Editing a minibinder against a Cryphonectria parasitica protein

The target was the Retrotransposon Copia-like N-terminal domain-containing protein from Cryphonectria parasitica EP155.

Target sequence: MDPEQAEGVTTRSAAAKAKARAEATIGPAIKDEDVDWTEIQLDKTQMLTATNYRTWKVTVASMMDLAGIPQAEDAVLTPKADQRLGVRLRKTISTDILKRFANITSGMELWQALLDTYGTTGPASQMSWFCELMNLKLKNDPIEYCSKFRSLVADIHGANVPFAGTLACLMFVQGVSQARPEWAARARTTLRTTPSTPLSDLISDLTDEFVVQEAGKGGSKEGKKAMNSTSGSKTRDSWKKDRW

Starting minibinder sequence: SEEEEEEELEELEELIEEQRANGPFLERMRRRFMKPDDDDDGDDDDPDDEEEERQFFIDYIYDLRELIGELIEFLERRKRRLRRRRRRREEEER

Folding the sequences together gives this model.
Amino acid sequence: MDPEQAEGVTTRSAAAKAKARAEATIGPAIKDEDVDWTEIQLDKTQMLTATNYRTWKVTVASMMDLAGIPQAEDAVLTPKADQRLGVRLRKTISTDILKRFANITSGMELWQALLDTYGTTGPASQMSWFCELMNLKLKNDPIEYCSKFRSLVADIHGANVPFAGTLACLMFVQGVSQARPEWAARARTTLRTTPSTPLSDLISDLTDEFVVQEAGKGGSKEGKKAMNSTSGSKTRDSWKKDRW
Amino acid sequence: SEEEEEEELEELEELIEEQRANGPFLERMRRRFMKPDDDDDGDDDDPDDEEEERQFFIDYIYDLRELIGELIEFLERRKRRLRRRRRRREEEER
Repeated sequence: MDPEQAEGVTTRSAAAKAKARAEATIGPAIKDEDVDWTEIQLDKTQMLTATNYRTWKVTVASMMDLAGIPQAEDAVLTPKADQRLGVRLRKTISTDILKRFANITSGMELWQALLDTYGTTGPASQMSWFCELMNLKLKNDPIEYCSKFRSLVADIHGANVPFAGTLACLMFVQGVSQARPEWAARARTTLRTTPSTPLSDLISDLTDEFVVQEAGKGGSKEGKKAMNSTSGSKTRDSWKKDRW
Repeated sequence: SEEEEEEELEELEELIEEQRANGPFLERMRRRFMKPDDDDDGDDDDPDDEEEERQFFIDYIYDLRELIGELIEFLERRKRRLRRRRRRREEEER
């Protein structure tokens, strides 16, 4: 068994990429005094974790733009501004992740290292999208929920991740369970008997349920149709929530 | 029909294999939420928000694995029923 020679670690560093970028960018460097550093701050719930890089990047890039650093990937900063960016970015990163990048004091080097680590279609990106799906819940607007869910699934498929359609459907139903527990129970029964059910069918069924309920609010007997006798039991998800 | 039953058996086999592939995928995701060693030796008398979030995702993944397991068992029972019907038909032709 060979001990692993670490000869390549330094040659692929973010420092080499930052140097090449600086050499390619000719515009005037952004000075420390031209940046509103108060714009770059997050609360604890928004800090970078293994699971939220995509959201974190969009939020922080927007804050950097408002602060005076547009197009973060291409920005050129004076050495002082770059060091200060590093201090600010470190405050937006969870301790677990920050330990992995403790050697990097430059803000632009840190930004690039995070992009290289989490911005690819590899496991970190998969984790981020998967966690976004798990956090997505139906509240008051089924059209908004379905649109967001479809967008996330499309991102996963665009990243060529093997993500079986039944798993996506189960996660879709899980996100509806609190708001519409009887619908969720019926949907799980449908998936158990017909696992090839496409997500689009579940989306159509959910949105049709909303339309039928709105029509039934008019007091018509027509709205009573919900043949709810077809669904199985509906209690399993609420039990697990109670445990915590 | 005999051809319809054979097609259904093949579809069931494919569906079962697809669901079994979800197991390793979910296990990889669960492992990504496990705490890195030596990162947190602090006095954690009160759980922080990050630990609660991690536990939420782990529990969510367990729930999905349970649902997939139930689905696989349902498909396996359906496959066994079709195989029993095919054996009876073959015995009748004798």

However plausible, the structures and binding effects described here were computed, not measured.

The first candidate combined F33V and E50K. Binder Phe33, in helix 1, lay against target Met127, Cys131 and Met134, while Glu50, in helix 2, had no lasting contact. Predicted binding held about level, and the starting design remained the current lead. Val33 reached only Met127, suggesting that the ring's other contacts were dispensable.

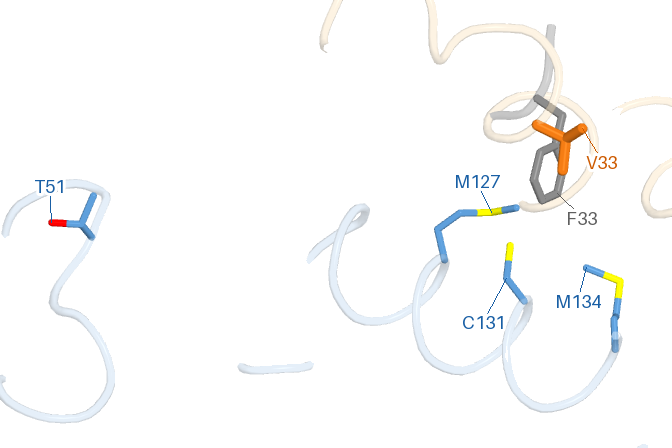
F33V, with the old side chain in gray, the new one in orange, and target Met127, Cys131 and Met134 in blue. Each close-up shows one of several predicted models, with close polar atoms joined by dashes; the text counts only contacts that most of the models share.

Next came M29V and E70Y. Binder Met29, in helix 1, touched target Met127 and Phe130, and Glu70, in helix 2, grazed target Arg192. The variant showed a large loss of predicted affinity. Val29 kept only Phe130, Tyr70 found no steady partner, and binder Leu64 lost target Leu170. Short, branched valine may have lacked methionine's reach, though either edit could have contributed.

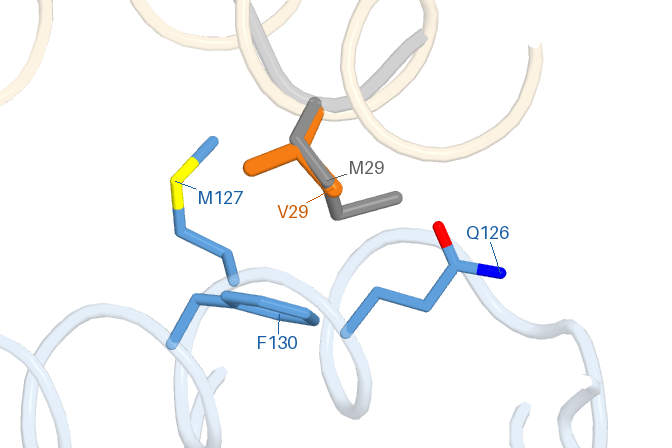
M29V beside target Gln126, Met127 and Phe130.

N22H, R32E and F33N all fell in helix 1. Binder Asn22 had touched target Leu167, Arg32 had met target Pro123 and Met127, and Phe33 had covered target Met127, Cys131 and Met134. This candidate was dropped, being predicted to bind worse. The binder shifted, His22 added target Ala164, and Glu32 and Asn33 retained only Met127. Two small polar side chains beside that methionine may have suited it poorly.

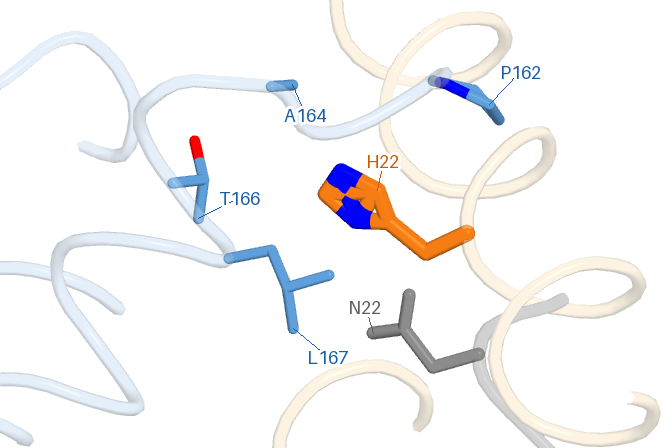
N22H among target Ala164, Thr166 and Leu167.

Y60E and L64M altered helix 2, where binder Tyr60 rested on target Met134, Met171 and Gln174, and Leu64 on target Leu167, Leu170 and Met171. Computed affinity worsened sharply, and no reliable bound arrangement emerged. Putting a carboxylate where an aromatic ring had covered two methionines was a likely cost, since burying a charge strips it of water.

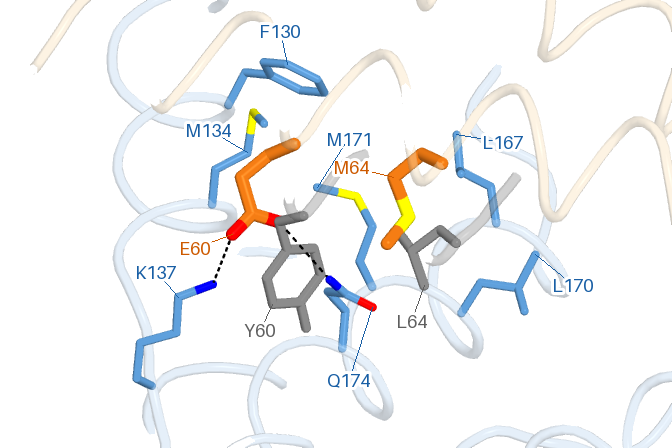
Y60E and L64M with target Met134, Leu167, Leu170, Met171 and Gln174.

Another candidate carried R32Y, E50N and I68M. Binder Arg32 had touched target Pro123 and Met127, Glu50 had no steady partner, and Ile68, in helix 2, sat on target Leu170. The predicted consequence was much weaker binding. Tyr32 met target Ala50 and Met127, and Met68 kept Leu170, but the binder moved. Its Leu26 and Ile61 lost target Phe130, and its Phe33 lost target Met134. These changes did not by themselves establish a cause.

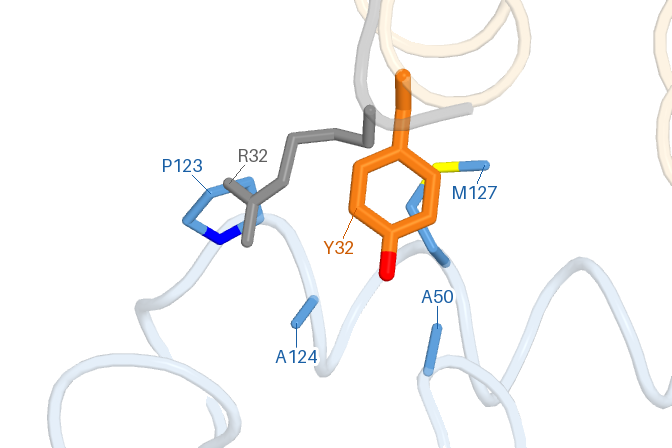
R32Y near target Ala50, Pro123 and Met127.

F25E and I61V changed one residue in each helix. Binder Phe25 had contacted target Phe130 and Leu167, and binder Ile61 had shared Phe130. Predicted affinity fell steeply, and the binder could not be placed with confidence. Glutamate was probably a poor replacement for a ring against two nonpolar side chains, although shortening residue 61 may also have mattered.

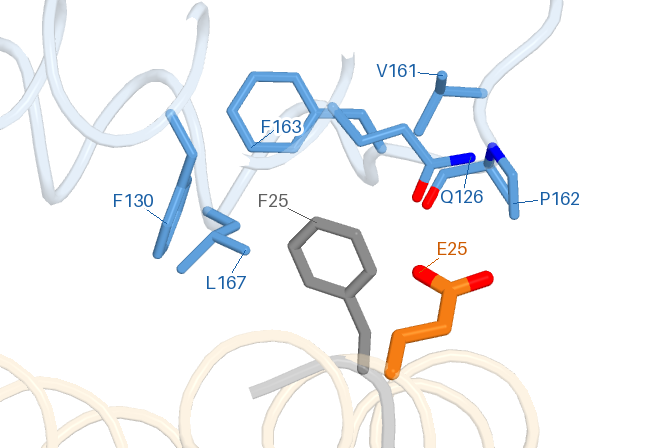
F25E laid onto the current lead's pose, near target Phe130, Phe163 and Leu167.

F57L and Y60L replaced two rings in helix 2. Binder Phe57 had lain against target Cys131, Met134 and Asn135, and Tyr60 against target Met134, Met171 and Gln174. The candidate was set aside, with far worse expected binding and no dependable model of the complex. Leucine preserved nonpolar character, so the size or flat shape of at least one ring appeared to matter.

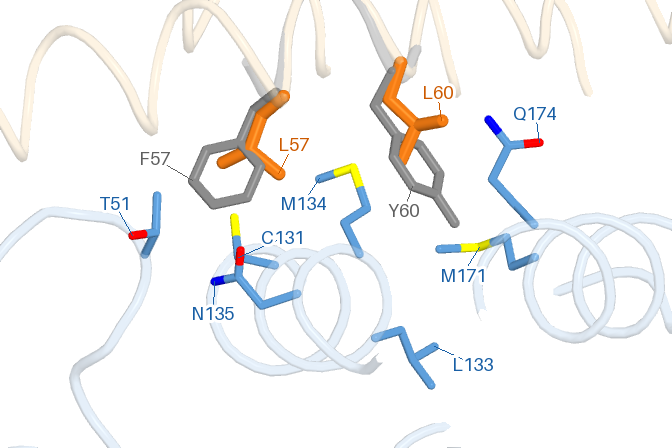
F57L and Y60L overlaid on the current lead's pose, with target Cys131, Met134, Asn135 and Met171.

Y60L was then paired with F33L. Binder Tyr60 and Phe33 had both reached target Met134, from different helices. Modelled affinity was again far lower, and the binder's position was uncertain. Because position 33 had tolerated valine earlier, suspicion fell mainly on the loss of Tyr60.

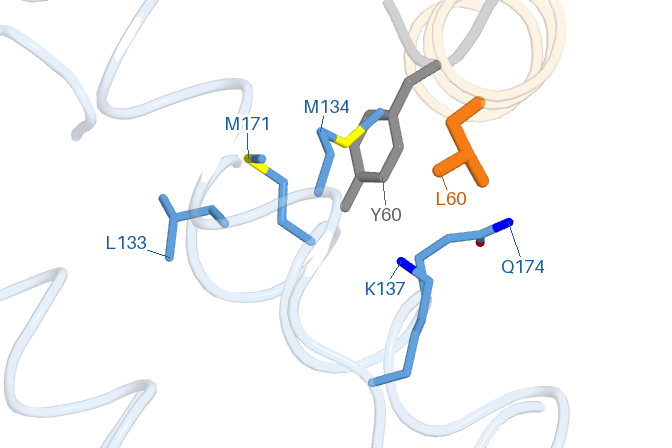
Y60L beside target Met134, Met171 and Gln174.

M29H, E66D and L67V followed. Binder Met29 had spanned target Met127 and Phe130. In helix 2, Glu66 had no stable contact and Leu67 touched target Leu170 and Arg188. Binding was predicted to worsen greatly. His29 kept only Phe130 and Val67 only Leu170, while binder Leu26 and Ile61 parted from Phe130. Reduced nonpolar reach at position 29, position 67 or both was a plausible cause.

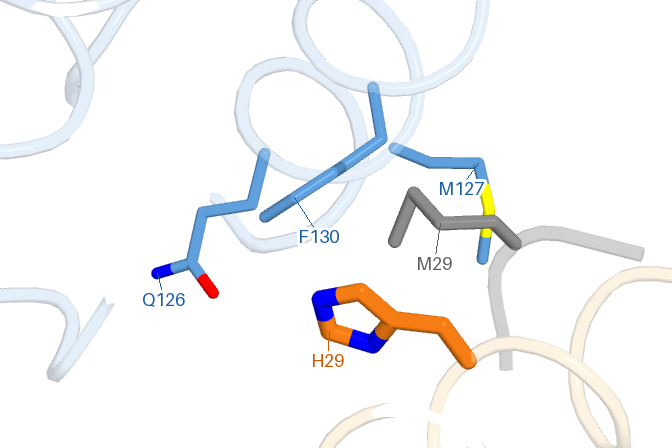
M29H with target Gln126, Met127 and Phe130.

R32M and E66T replaced binder Arg32, which leaned on target Pro123 and Met127, and the unengaged Glu66. Predicted affinity was roughly at parity, so the starting design stayed the current lead. Met32 kept both contacts and Thr66 made no steady ones. Arginine had perhaps been contributing its hydrocarbon stem more than its charge.

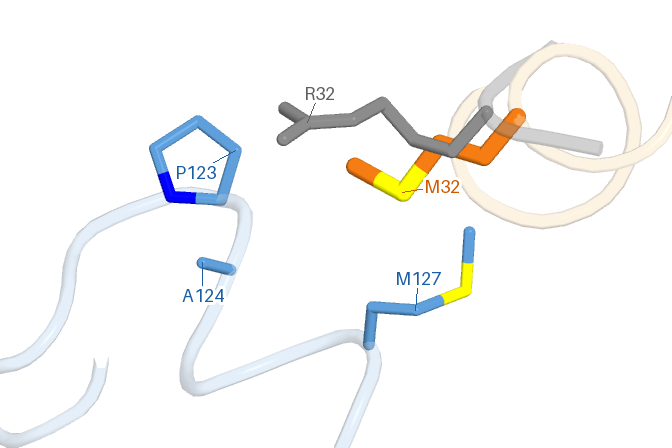
R32M next to target Pro123, Ala124 and Met127.

R32M, at the same site by target Pro123 and Met127, was also combined with D46G. Binder Asp46 lay in a loop without lasting target contact. This candidate was predicted to bind better and became the current lead, carrying both edits forward. In a shifted pose, Met32 only brushed target Pro123, Gln126 and Met127, and Gly46 remained unengaged. Binder Ile68 gained target Leu167, while binder Leu26 and Ile61 lost target Phe130 and binder Phe33 lost target Met134. The same losses had accompanied a poor result earlier, so they were evidently not decisive. As R32M had brought no gain alongside E66T, glycine may have helped by letting the loop and helices resettle, though it was never tested alone.

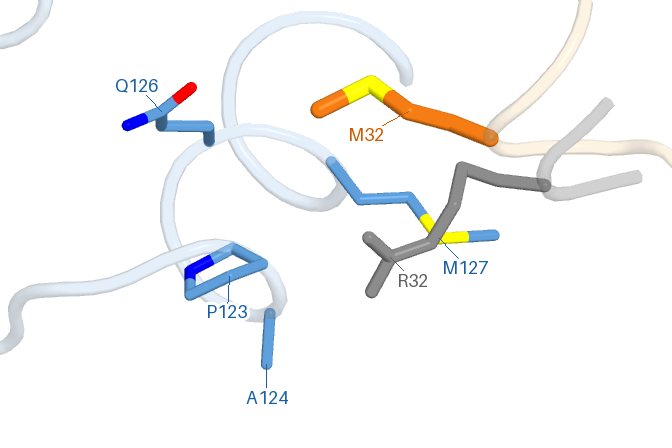
R32M with target Pro123, Gln126 and Met127.

F25L, R28L and M32I were made in helix 1 of this new lead. Binder Phe25 now nestled among target Phe130, Val161, Pro162, Phe163 and Leu167. Binder Arg28 grazed target Pro162, and Met32 had the light contacts just described. Computed affinity dropped markedly, leaving no trustworthy pose. Leucine probably could not fill the ring's site, a reading consistent with the F25E candidate, but the other edits were not cleared.

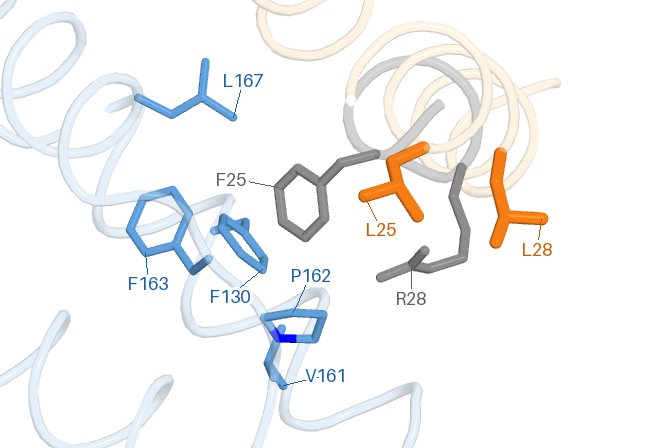
F25L and R28L laid onto the current lead's pose, with target Phe130, Pro162, Phe163 and Leu167.

E53S, L64K and L67M lay along helix 2. Binder Glu53 had no steady partner, Leu64 touched target Leu170 and Met171, and binder Leu67 shared Leu170. The edits left predicted binding far weaker and the complex poorly defined. Lysine's charge against a nonpolar surface seemed the likeliest problem.

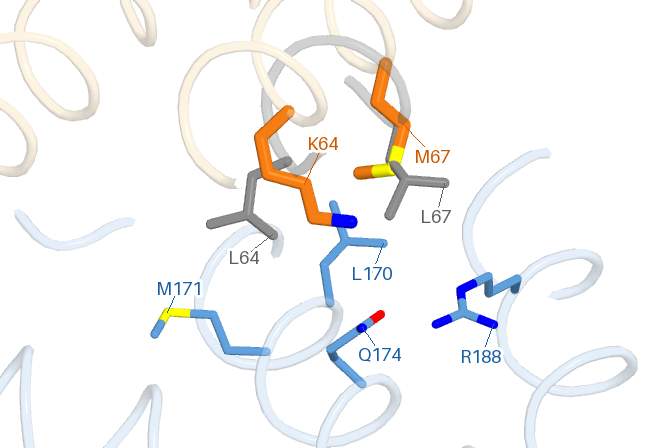
L64K and L67M overlaid on the current lead's pose, near target Leu170, Met171 and Arg188.

Q19N, F57H and Y60Q came together. Binder Gln19, in helix 1, had hydrogen-bonded to target Thr166. Phe57 had covered target Cys131, Met134 and Asn135, and Tyr60 had met target Met134, Met171 and Gln174. The result was a large predicted loss of affinity. As the binder shifted, Asn19 still touched Thr166 but lost the hydrogen bond, His57 touched Met134 and hydrogen-bonded to Asn135, and Gln60 kept only Met134. Fresh helix 1 contacts with target Pro123, Gln126 and Phe130 did not compensate. Removal of the Tyr60 ring was again a suspect.

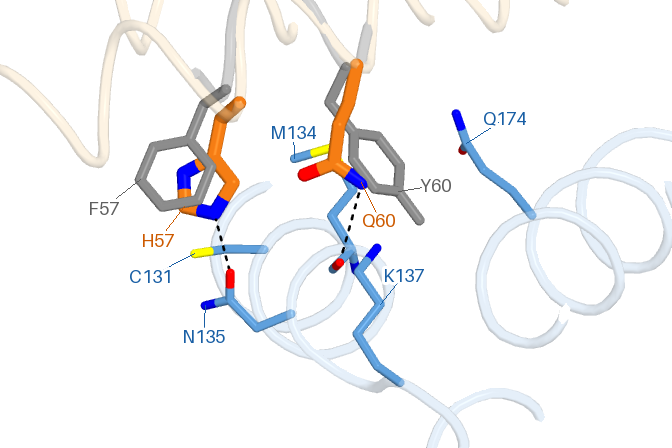
F57H and Y60Q, with the old binder laid onto the new pose, beside target Cys131, Met134, Asn135 and Gln174.

N22L, I61W and L67Y changed binder residues that, in the current lead, touched target Leu167, Met134 and Leu170 respectively. The candidate was discarded, as it was expected to bind far worse. No convincing placement was found. Large rings at positions 61 and 67 may have crowded a face that had accommodated smaller aliphatic side chains.

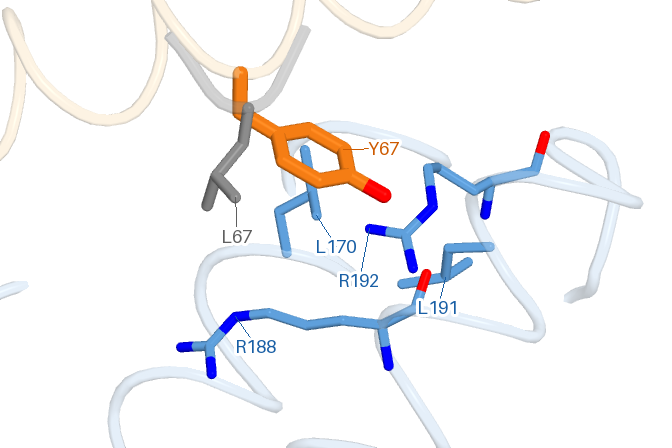
L67Y laid onto the current lead's pose, among target Leu170, Arg188, Leu191 and Arg192.

S1G, I68V and L71I altered the binder's unengaged Ser1 and two helix 2 residues. Ile68 had touched target Leu167 and Leu170, and Leu71 had touched target Arg192. Predicted affinity improved, and all three edits passed into the current lead. With the pose adjusted, Val68 only skimmed the two leucines, while Ile71 settled against target Leu191 and Pro195. Less bulk at 68 and different branching at 71 may have seated the helix better on this nonpolar patch, but no single edit could be credited.

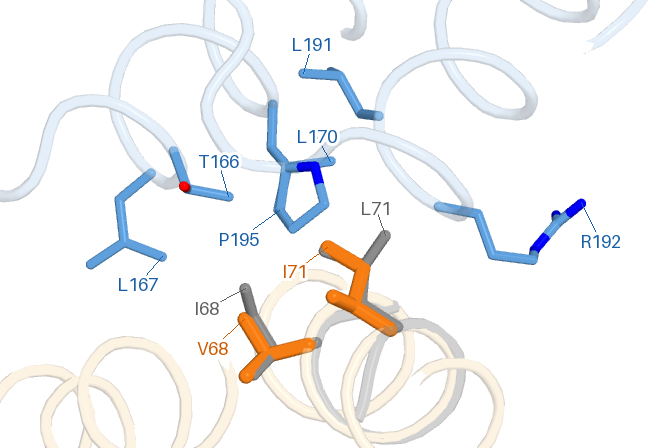
I68V and L71I, with the old binder laid onto the new pose, near target Leu167, Leu170, Leu191, Arg192 and Pro195.

D40A and F57H changed binder Asp40, a loop residue without stable contact, and Phe57, which rested on target Cys131, Met134 and Asn135. Binding was predicted to hold about steady, and the current lead was retained. His57 kept Cys131 and Met134 and hydrogen-bonded to Asn135. A smaller, polar ring apparently sufficed here, suggesting that the earlier loss involving F57H owed more to Y60Q or Q19N.

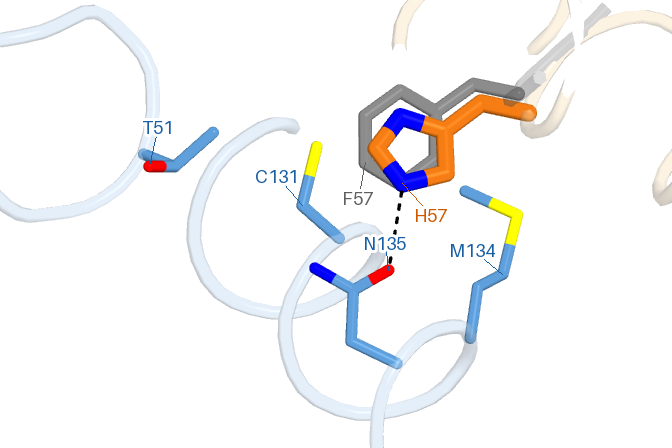
F57H beside target Cys131, Met134 and Asn135.

The best design overall carried S1G, R32M, D46G, I68V and L71I. It was predicted to bind far better than the starting design, with a confidently modelled interface.

Final sequence: GEEEEEEELEELEELIEEQRANGPFLERMRRMFMKPDDDDDGDDDGPDDEEEERQFFIDYIYDLRELVGEIIEFLERRKRRLRRRRRRREEEER

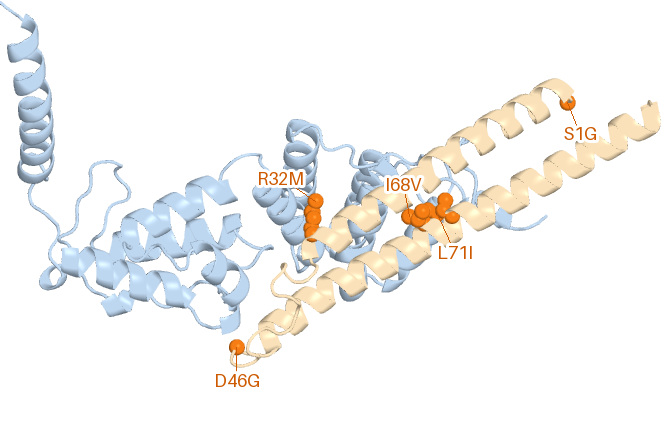
The whole final complex, with the target in pale blue, the binder in pale orange and the side chains that differ from the start as orange spheres.

The predictions favored two helices presenting a closely fitted, mostly nonpolar face. Aromatic rings appeared central at binder Phe25, against target Phe130, Phe163 and Leu167, and at binder Tyr60, against target Met134, Met171 and Gln174. Also favored were binder Met29 on target Phe130, and binder Leu64 and Leu67 around target Leu170. Every candidate that changed one of these five fared far worse, although always with other edits present.

Elsewhere the predictions allowed more freedom. Binder position 57 accepted phenylalanine or histidine, 33 phenylalanine or valine, and 32 arginine or methionine. Gains came with Met32 plus a loop glycine at 46, and with Val68 and Ile71 plus Gly1. The final model also held a hydrogen bond from binder Gln19 to target Thr166 and a salt bridge from binder Glu70 to target Arg192. Binder Phe56, Phe74 and Leu75 made contacts but were never varied. The predictions argued against placing charges at 25, 60 or 64, swapping the rings at 25 or 60 for leucine, and introducing bulky rings together at 61 and 67.